# Reading the interface of a minibinder, edit by edit

How can one small protein satisfy both a cluster of positive charges and a stretch of exposed, oily side chains? This site, on a pyridoxamine 5'-phosphate oxidase N-terminal domain-containing protein from Actinomycetes, presents arginines and lysines alongside tryptophans and small polar groups. Covering it means replacing the water around each with a suitable partner.

Target sequence: MAGLPQSSTYVSLTTFRRTGEAVPTPVWAAPDGDRLVVWTRADSGKVKRLRHTARVTVAPCDVRGRTTDEPVEATAVLLEPHEWRQARAALARRYGWQWRVSYASSKLWQRVTRPGIQRHAMIRVRPA

Starting binder, a helical design of 91 residues: NEEELERLLLLYVLPEALFGAIIVIILGIRRAGGNPSEEERRSILRFAPEAFLPNAQFLYNNARDAVDAVQHGESQDDDVELYREILRRAQ

This is the structural model for those sequences.
């Protein structure tokens, strides 16, 4: 995956406000072919920003979002529910039990606290 | 102010993050057949914080970004209700 980080633990995904202001957020990101799959929350600002522009940048980061690399230009789209099986598989391959437990606990928590509301989103990032 | 918002966000995400850590502990005990040895118990208690911290950090980051979207007029109506819930739980 020549344009996108492949070996970093996490990825800093930058989305843009309507004003053009950059908003970086660290995310779980796993390779899937030449693209990345990102797991995030449906109520996250990054999901809302993608509604008006698919432009993003990505850079490898640690869990706190710290990065030394130059951002790479890319495009991102929200995945439809039927695409989630492949996305979950990619995340599980990359992160193993760390991601599986985080996802399962979050789903169970949401089922108990806010049943019937989808709280997650999956994003596919492609090289520009 | 920013420091108080960070504190409120942390308080909002903490129950979900702790729930995740409890799940790690339960799965570890189950994998040990319900009666973990002392070494297995130490491993579970060491692994649970290592799984907890990244999960907690990402829960916090997502909640902060959700609040940021409301503050910058990027939200939808149901997002405003979630923002109010975050503030209510933190109060």

All structures and binding effects here are computed, so experiments might show something different. Each variant is built on and compared with the baseline, the best design up to that point.

## Phe58Asp

Q: What happens when Phe58Asp puts a charge in the binder's second helix?

A: Predicted affinity falls sharply, and the edit is dropped. Phe58 rests against target Tyr10, Pro26, Val27 and Trp28, whereas aspartate hydrogen-bonds to target Thr40 and the Arg41 backbone. These bonds apparently cannot repay the loss of a large nonpolar ring.

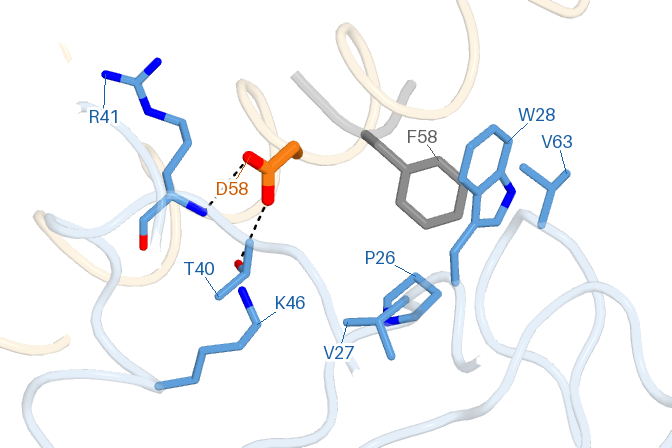
Phe58Asp, with the old side chain gray, the new one orange, and target residues including Pro26, Trp28, Thr40 and Arg41 blue. Dashes in these pictures mark polar contacts in a single prediction; some don't hold up in repeat predictions, and the text doesn't count them.

## Asn55Phe and Leu82Pro

Q: How does the binder fare with Asn55Phe in its second helix and Leu82Pro in its third?

A: It is predicted to bind more tightly, and both edits enter the baseline. Asn55 hydrogen-bonds to target Ser102; phenylalanine gives up that bond but lies against target Trp39, Ser102 and Ser106. Proline loses the leucine's contact with target Asp43. The ring's broader packing is a plausible cause, though neither edit is tested alone.

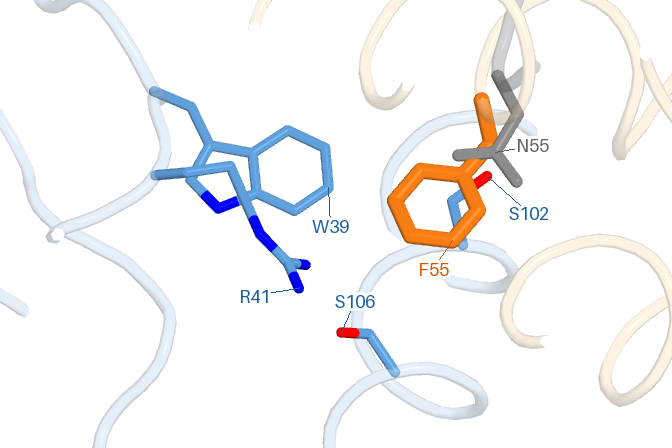
Asn55Phe beside target Trp39, Arg41, Ser102 and Ser106.

## Glu16Thr

Q: What does Glu16Thr do in the binder's first helix?

A: It brings a large predicted loss, so Glu16 stays. Glutamate forms a salt bridge with target Arg41, hydrogen-bonds to Ser106 and touches Trp109. Threonine keeps only the tryptophan contact, while binder Pro15 and Phe19 lose theirs. It is probably too short to reach the polar partners.

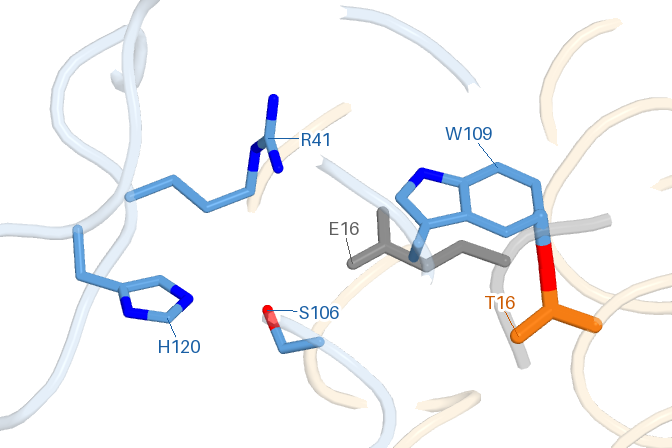
Glu16Thr with target Arg41, Ser106 and Trp109.

## Asp65Tyr

Q: How does Asp65Tyr, in the binder's second helix, affect the interface?

A: The modelled interface deteriorates, and the baseline stands. Asp65 pairs with target Lys46 and Arg49 and hydrogen-bonds to the backbone of Gly45 and Lys46. Tyrosine instead contacts target Thr25, Pro26 and Ser44, bonding to the Pro26 backbone. A compact carboxylate seems better suited to this positive pocket.

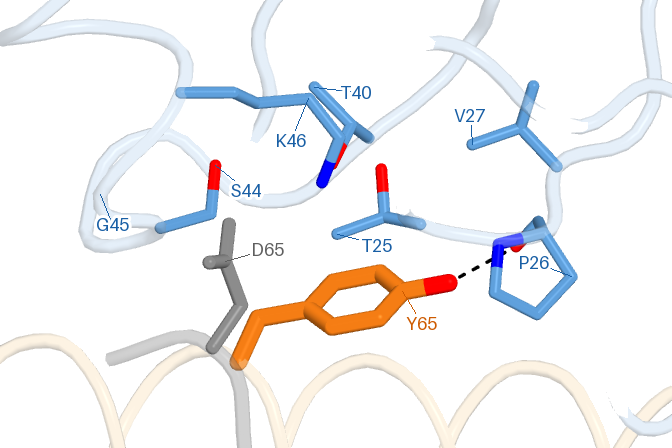
Asp65Tyr among target Thr25, Pro26, Ser44, Gly45 and Lys46.

## Asp65Thr and Asp79Tyr

Q: What if Asp65Thr is combined with Asp79Tyr in a binder loop?

A: This is a far poorer predicted binder, and neither edit is kept. The variant cannot be placed reliably, so its contacts are unknown. Binder Asp79 only grazes target Arg114 in the baseline, which makes removal of the Asp65 salt bridges the likelier, though unproven, cause.

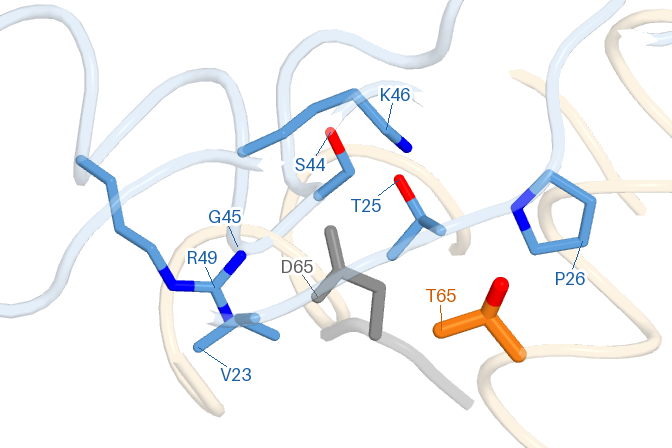
Asp65Thr overlaid on the baseline pose, near target Gly45, Lys46 and Arg49.

## Ser43Ile and His72Arg

Q: What follows from Ser43Ile and His72Arg, at opposite ends of the binder's second helix?

A: Predicted affinity drops steeply, and the pair is discarded. In the baseline, Ser43 has no consistent target partner and His72 leans on target Arg17. With no dependable arrangement for the variant, contacts cannot say which edit matters.

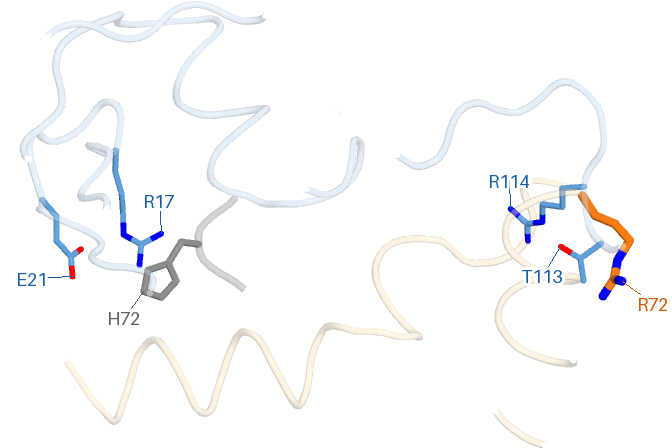
His72Arg overlaid on the baseline pose, near target Arg17 and Glu21.

## His72Asn

Q: Does His72Asn alone change the prediction?

A: Predicted binding is about the same, and the baseline keeps histidine. Asparagine also touches target Arg17, suggesting that this contact does not require a ring.

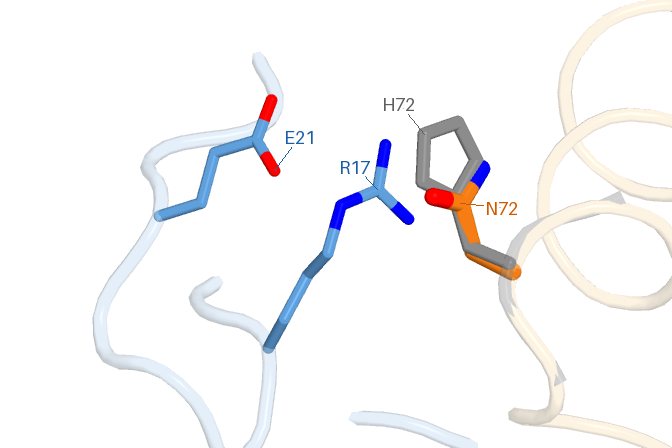
His72Asn beside target Arg17 and Glu21.

## Glu16Gln and Ser75Asp

Q: Glu16Gln removes a negative charge while Ser75Asp adds one in a binder loop. What is the net effect?

A: Predicted affinity holds roughly level, and neither edit is adopted. Glutamine loses the salt bridge to target Arg41 but hydrogen-bonds to Ser106 and Trp109. Binder position 75 touches target Lys48 either way. Glutamine's length may preserve enough polar contact, or the new aspartate may offset a cost.

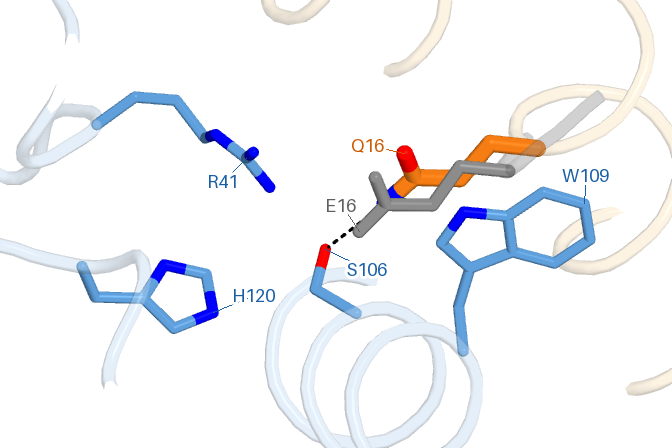
Glu16Gln with target Arg41, Ser106 and Trp109.

## Tyr83Asn

Q: What comes of Tyr83Asn in the binder's third helix?

A: There is little predicted change, so Tyr83 remains. Tyrosine lies against target Asp43 and hydrogen-bonds to it, while asparagine hardly reaches it. A visible hydrogen bond can apparently contribute little, perhaps because water is an equally good partner.

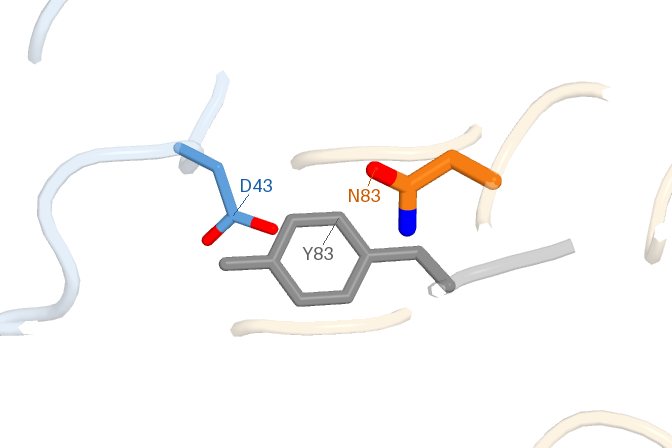
Tyr83Asn near target Asp43, with the old binder overlaid on the new pose.

## Asp68Glu

Q: Asp68Glu lengthens an acid in the binder's second helix by one carbon. Does that matter?

A: Yes, predicted affinity rises, and the edit joins the baseline. Asp68 forms salt bridges with target Arg17 and Arg49, yet glutamate only brushes Arg17, so the local contacts do not explain the gain. Among other shifts, binder Phe19 and Ile23 meet target Ser105, and binder His72 hydrogen-bonds to target Arg17.

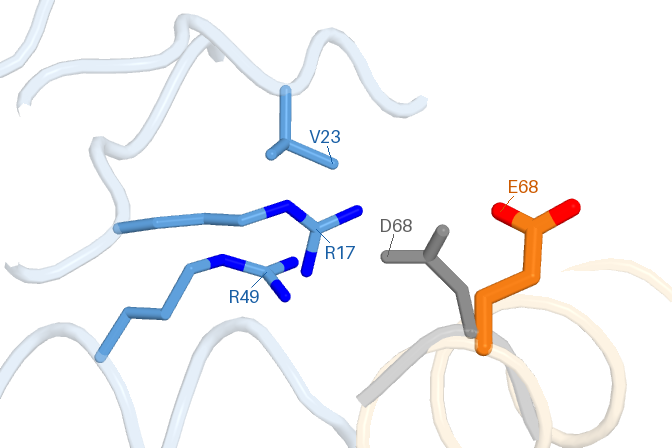
Asp68Glu near target Arg17, Val23 and Arg49.

## Glu16Phe and Ser75Val

Q: How does the binder respond to two nonpolar replacements, Glu16Phe and Ser75Val?

A: It is predicted to bind much more weakly, and both are set aside. No trustworthy complex emerges. Phenylalanine cannot reproduce glutamate's polar bonds to target Arg41 and Ser106, a possible cause, but valine replacing the serine beside target Lys48 may also contribute.

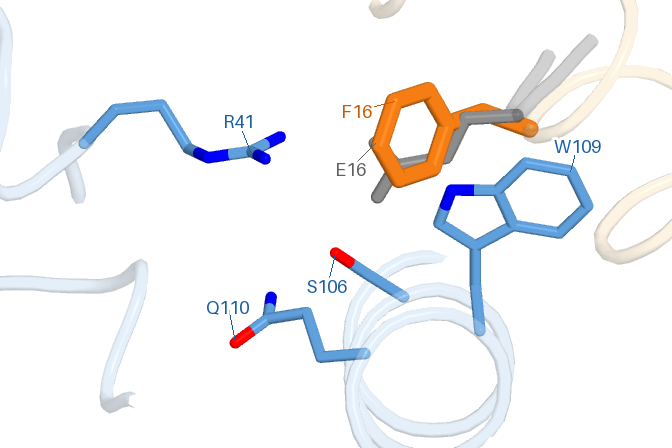
Glu16Phe overlaid on the baseline pose, with target Arg41, Ser106 and Trp109.

## Pro54Tyr and Phe55Ser

Q: What happens when Pro54Tyr and Phe55Ser move an aromatic ring one position along the binder?

A: The modelled interface is about as good as before, and the baseline is retained. Serine gives up the phenylalanine's packing and only skims target Ser102. Meanwhile, Tyr54 trades the proline's contact with target Gln98 for Trp28, Trp39 and Ser102. One ring plausibly stands in for the other.

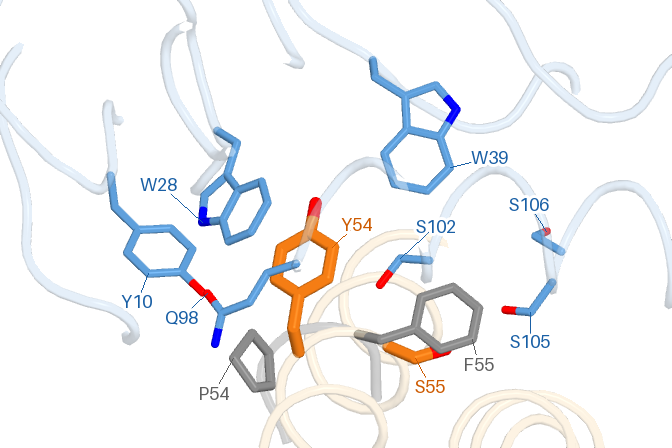
Pro54Tyr and Phe55Ser among target Trp28, Trp39, Gln98 and Ser102.

## Phe47Met and His72Arg

Q: What results from pairing Phe47Met with His72Arg in the binder's second helix?

A: The result is a predicted gain, and both edits are carried forward. Phe47 has no lasting target contact, but methionine reaches target Trp97, as binder Glu50 and Ala51 now do. Arg72 loses histidine's hydrogen bond to target Arg17 and sits close to that like charge, but forms a salt bridge with target Glu21. Either edit could be responsible. His72Arg also appears in the large predicted loss with Ser43Ile, so a pair's outcome is a weak guide to either member.

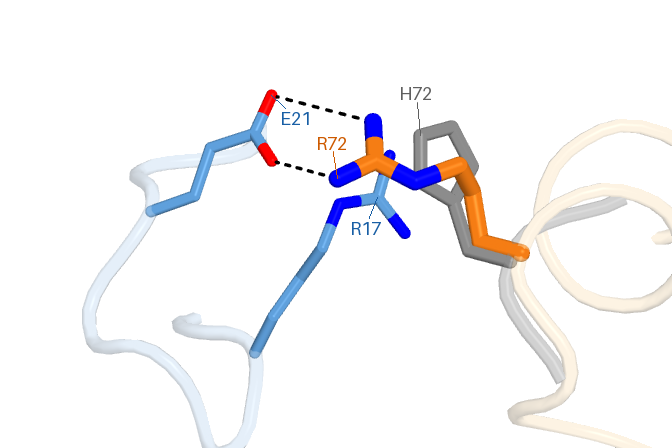
His72Arg with target Arg17 and Glu21.

## Phe58Thr

Q: How does a small, uncharged side chain perform in Phe58Thr?

A: Predicted affinity falls a long way, and Phe58 stays. In this baseline the ring lies against target Trp39, Thr40 and Arg41; the variant's placement is uncertain. Since aspartate and threonine both fare badly, the ring's bulk and nonpolar surface probably matter.

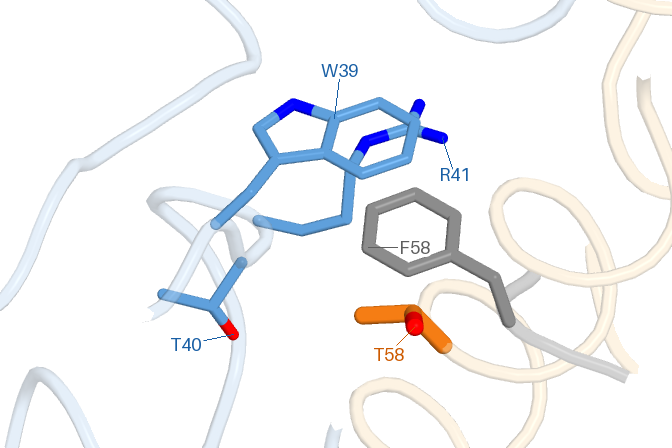
Phe58Thr overlaid on the baseline pose, beside target Trp39, Thr40 and Arg41.

## Glu16Gln and Gln57Phe

Q: What if Glu16Gln comes with Gln57Phe in the binder's second helix?

A: The modelled interface deteriorates markedly, and neither edit is kept. Gln16 again bonds to target Ser106 and Trp109 without the Arg41 salt bridge. Phe57 touches target Val63, as Gln57 does, while binder Phe55 loses target Trp39. Similar changes at binder positions 16 and 55 accompany the level result with Ser75Asp, so either Phe57 may be costly or Asp75 may mask a penalty.

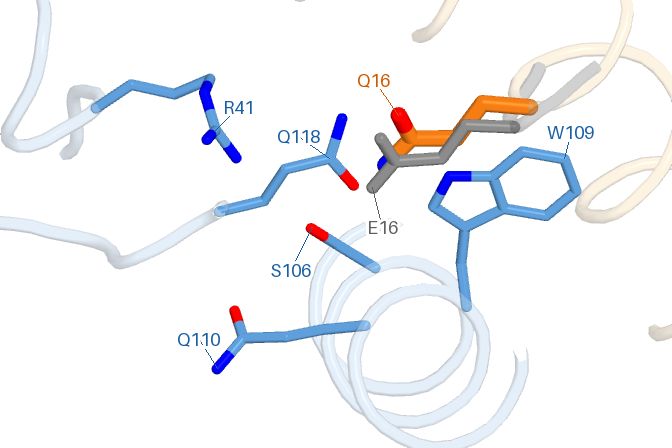
Glu16Gln among target Arg41, Ser106, Trp109 and Gln110.

## Ala51Gln and Ala66Lys

Q: What is the effect of Ala51Gln and Ala66Lys, both in the binder's second helix?

A: The variant is a much poorer predicted binder, and both alanines remain. Ala51 touches target Trp97, and Ala66 sits at the edge of target Asp43, Ser44 and Gly45. Longer side chains may crowd these spots, and lysine adds positive charge near a positive patch, but without a reliable structure this is conjecture.

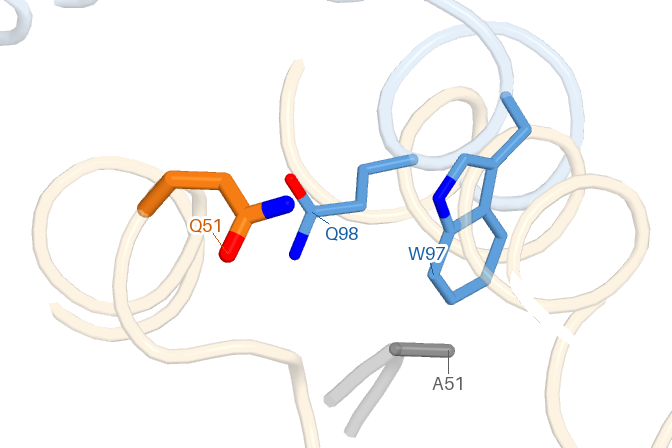
Ala51Gln overlaid on the baseline pose, near target Trp97 and Gln98.

## What the predictions favor

The best design combines Phe47Met, Asn55Phe, Asp68Glu, His72Arg and Leu82Pro. It is predicted to bind far more tightly than the start, with a confidently modelled interface.

Final sequence: NEEELERLLLLYVLPEALFGAIIVIILGIRRAGGNPSEEERRSILRMAPEAFLPFAQFLYNNARDAVEAVQRGESQDDDVEPYREILRRAQ

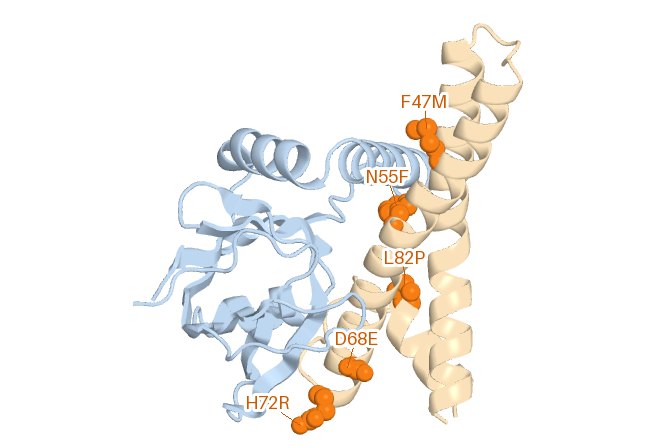
The final complex, with the target pale blue, the binder pale orange and side chains that differ from the start as orange spheres.

The predictions favor an aromatic center on the binder's second helix: Phe58 against target Trp39, Thr40 and Arg41, and another ring at binder position 55, or perhaps 54, covering target Trp39 and Ser102. Nonpolar contacts extend outward, with binder Pro15 and Phe19 on target Trp109 and binder Met47 on target Trp97.

They also favor well-placed charges. Binder Asp65 fits target Lys46 and Arg49, and binder position 16 suits a long polar side chain, most dependably glutamate, reaching target Arg41 and Ser106. Glutamate is preferred to aspartate at binder position 68 for unclear reasons, while binder positions 72 and 83 tolerate asparagine.

The clearest things to avoid in the binder are shrinking Phe58, shortening Glu16 and replacing the acid at position 65. Paired edits also suggest caution with a ring at position 57 and with long side chains at positions 51 and 66.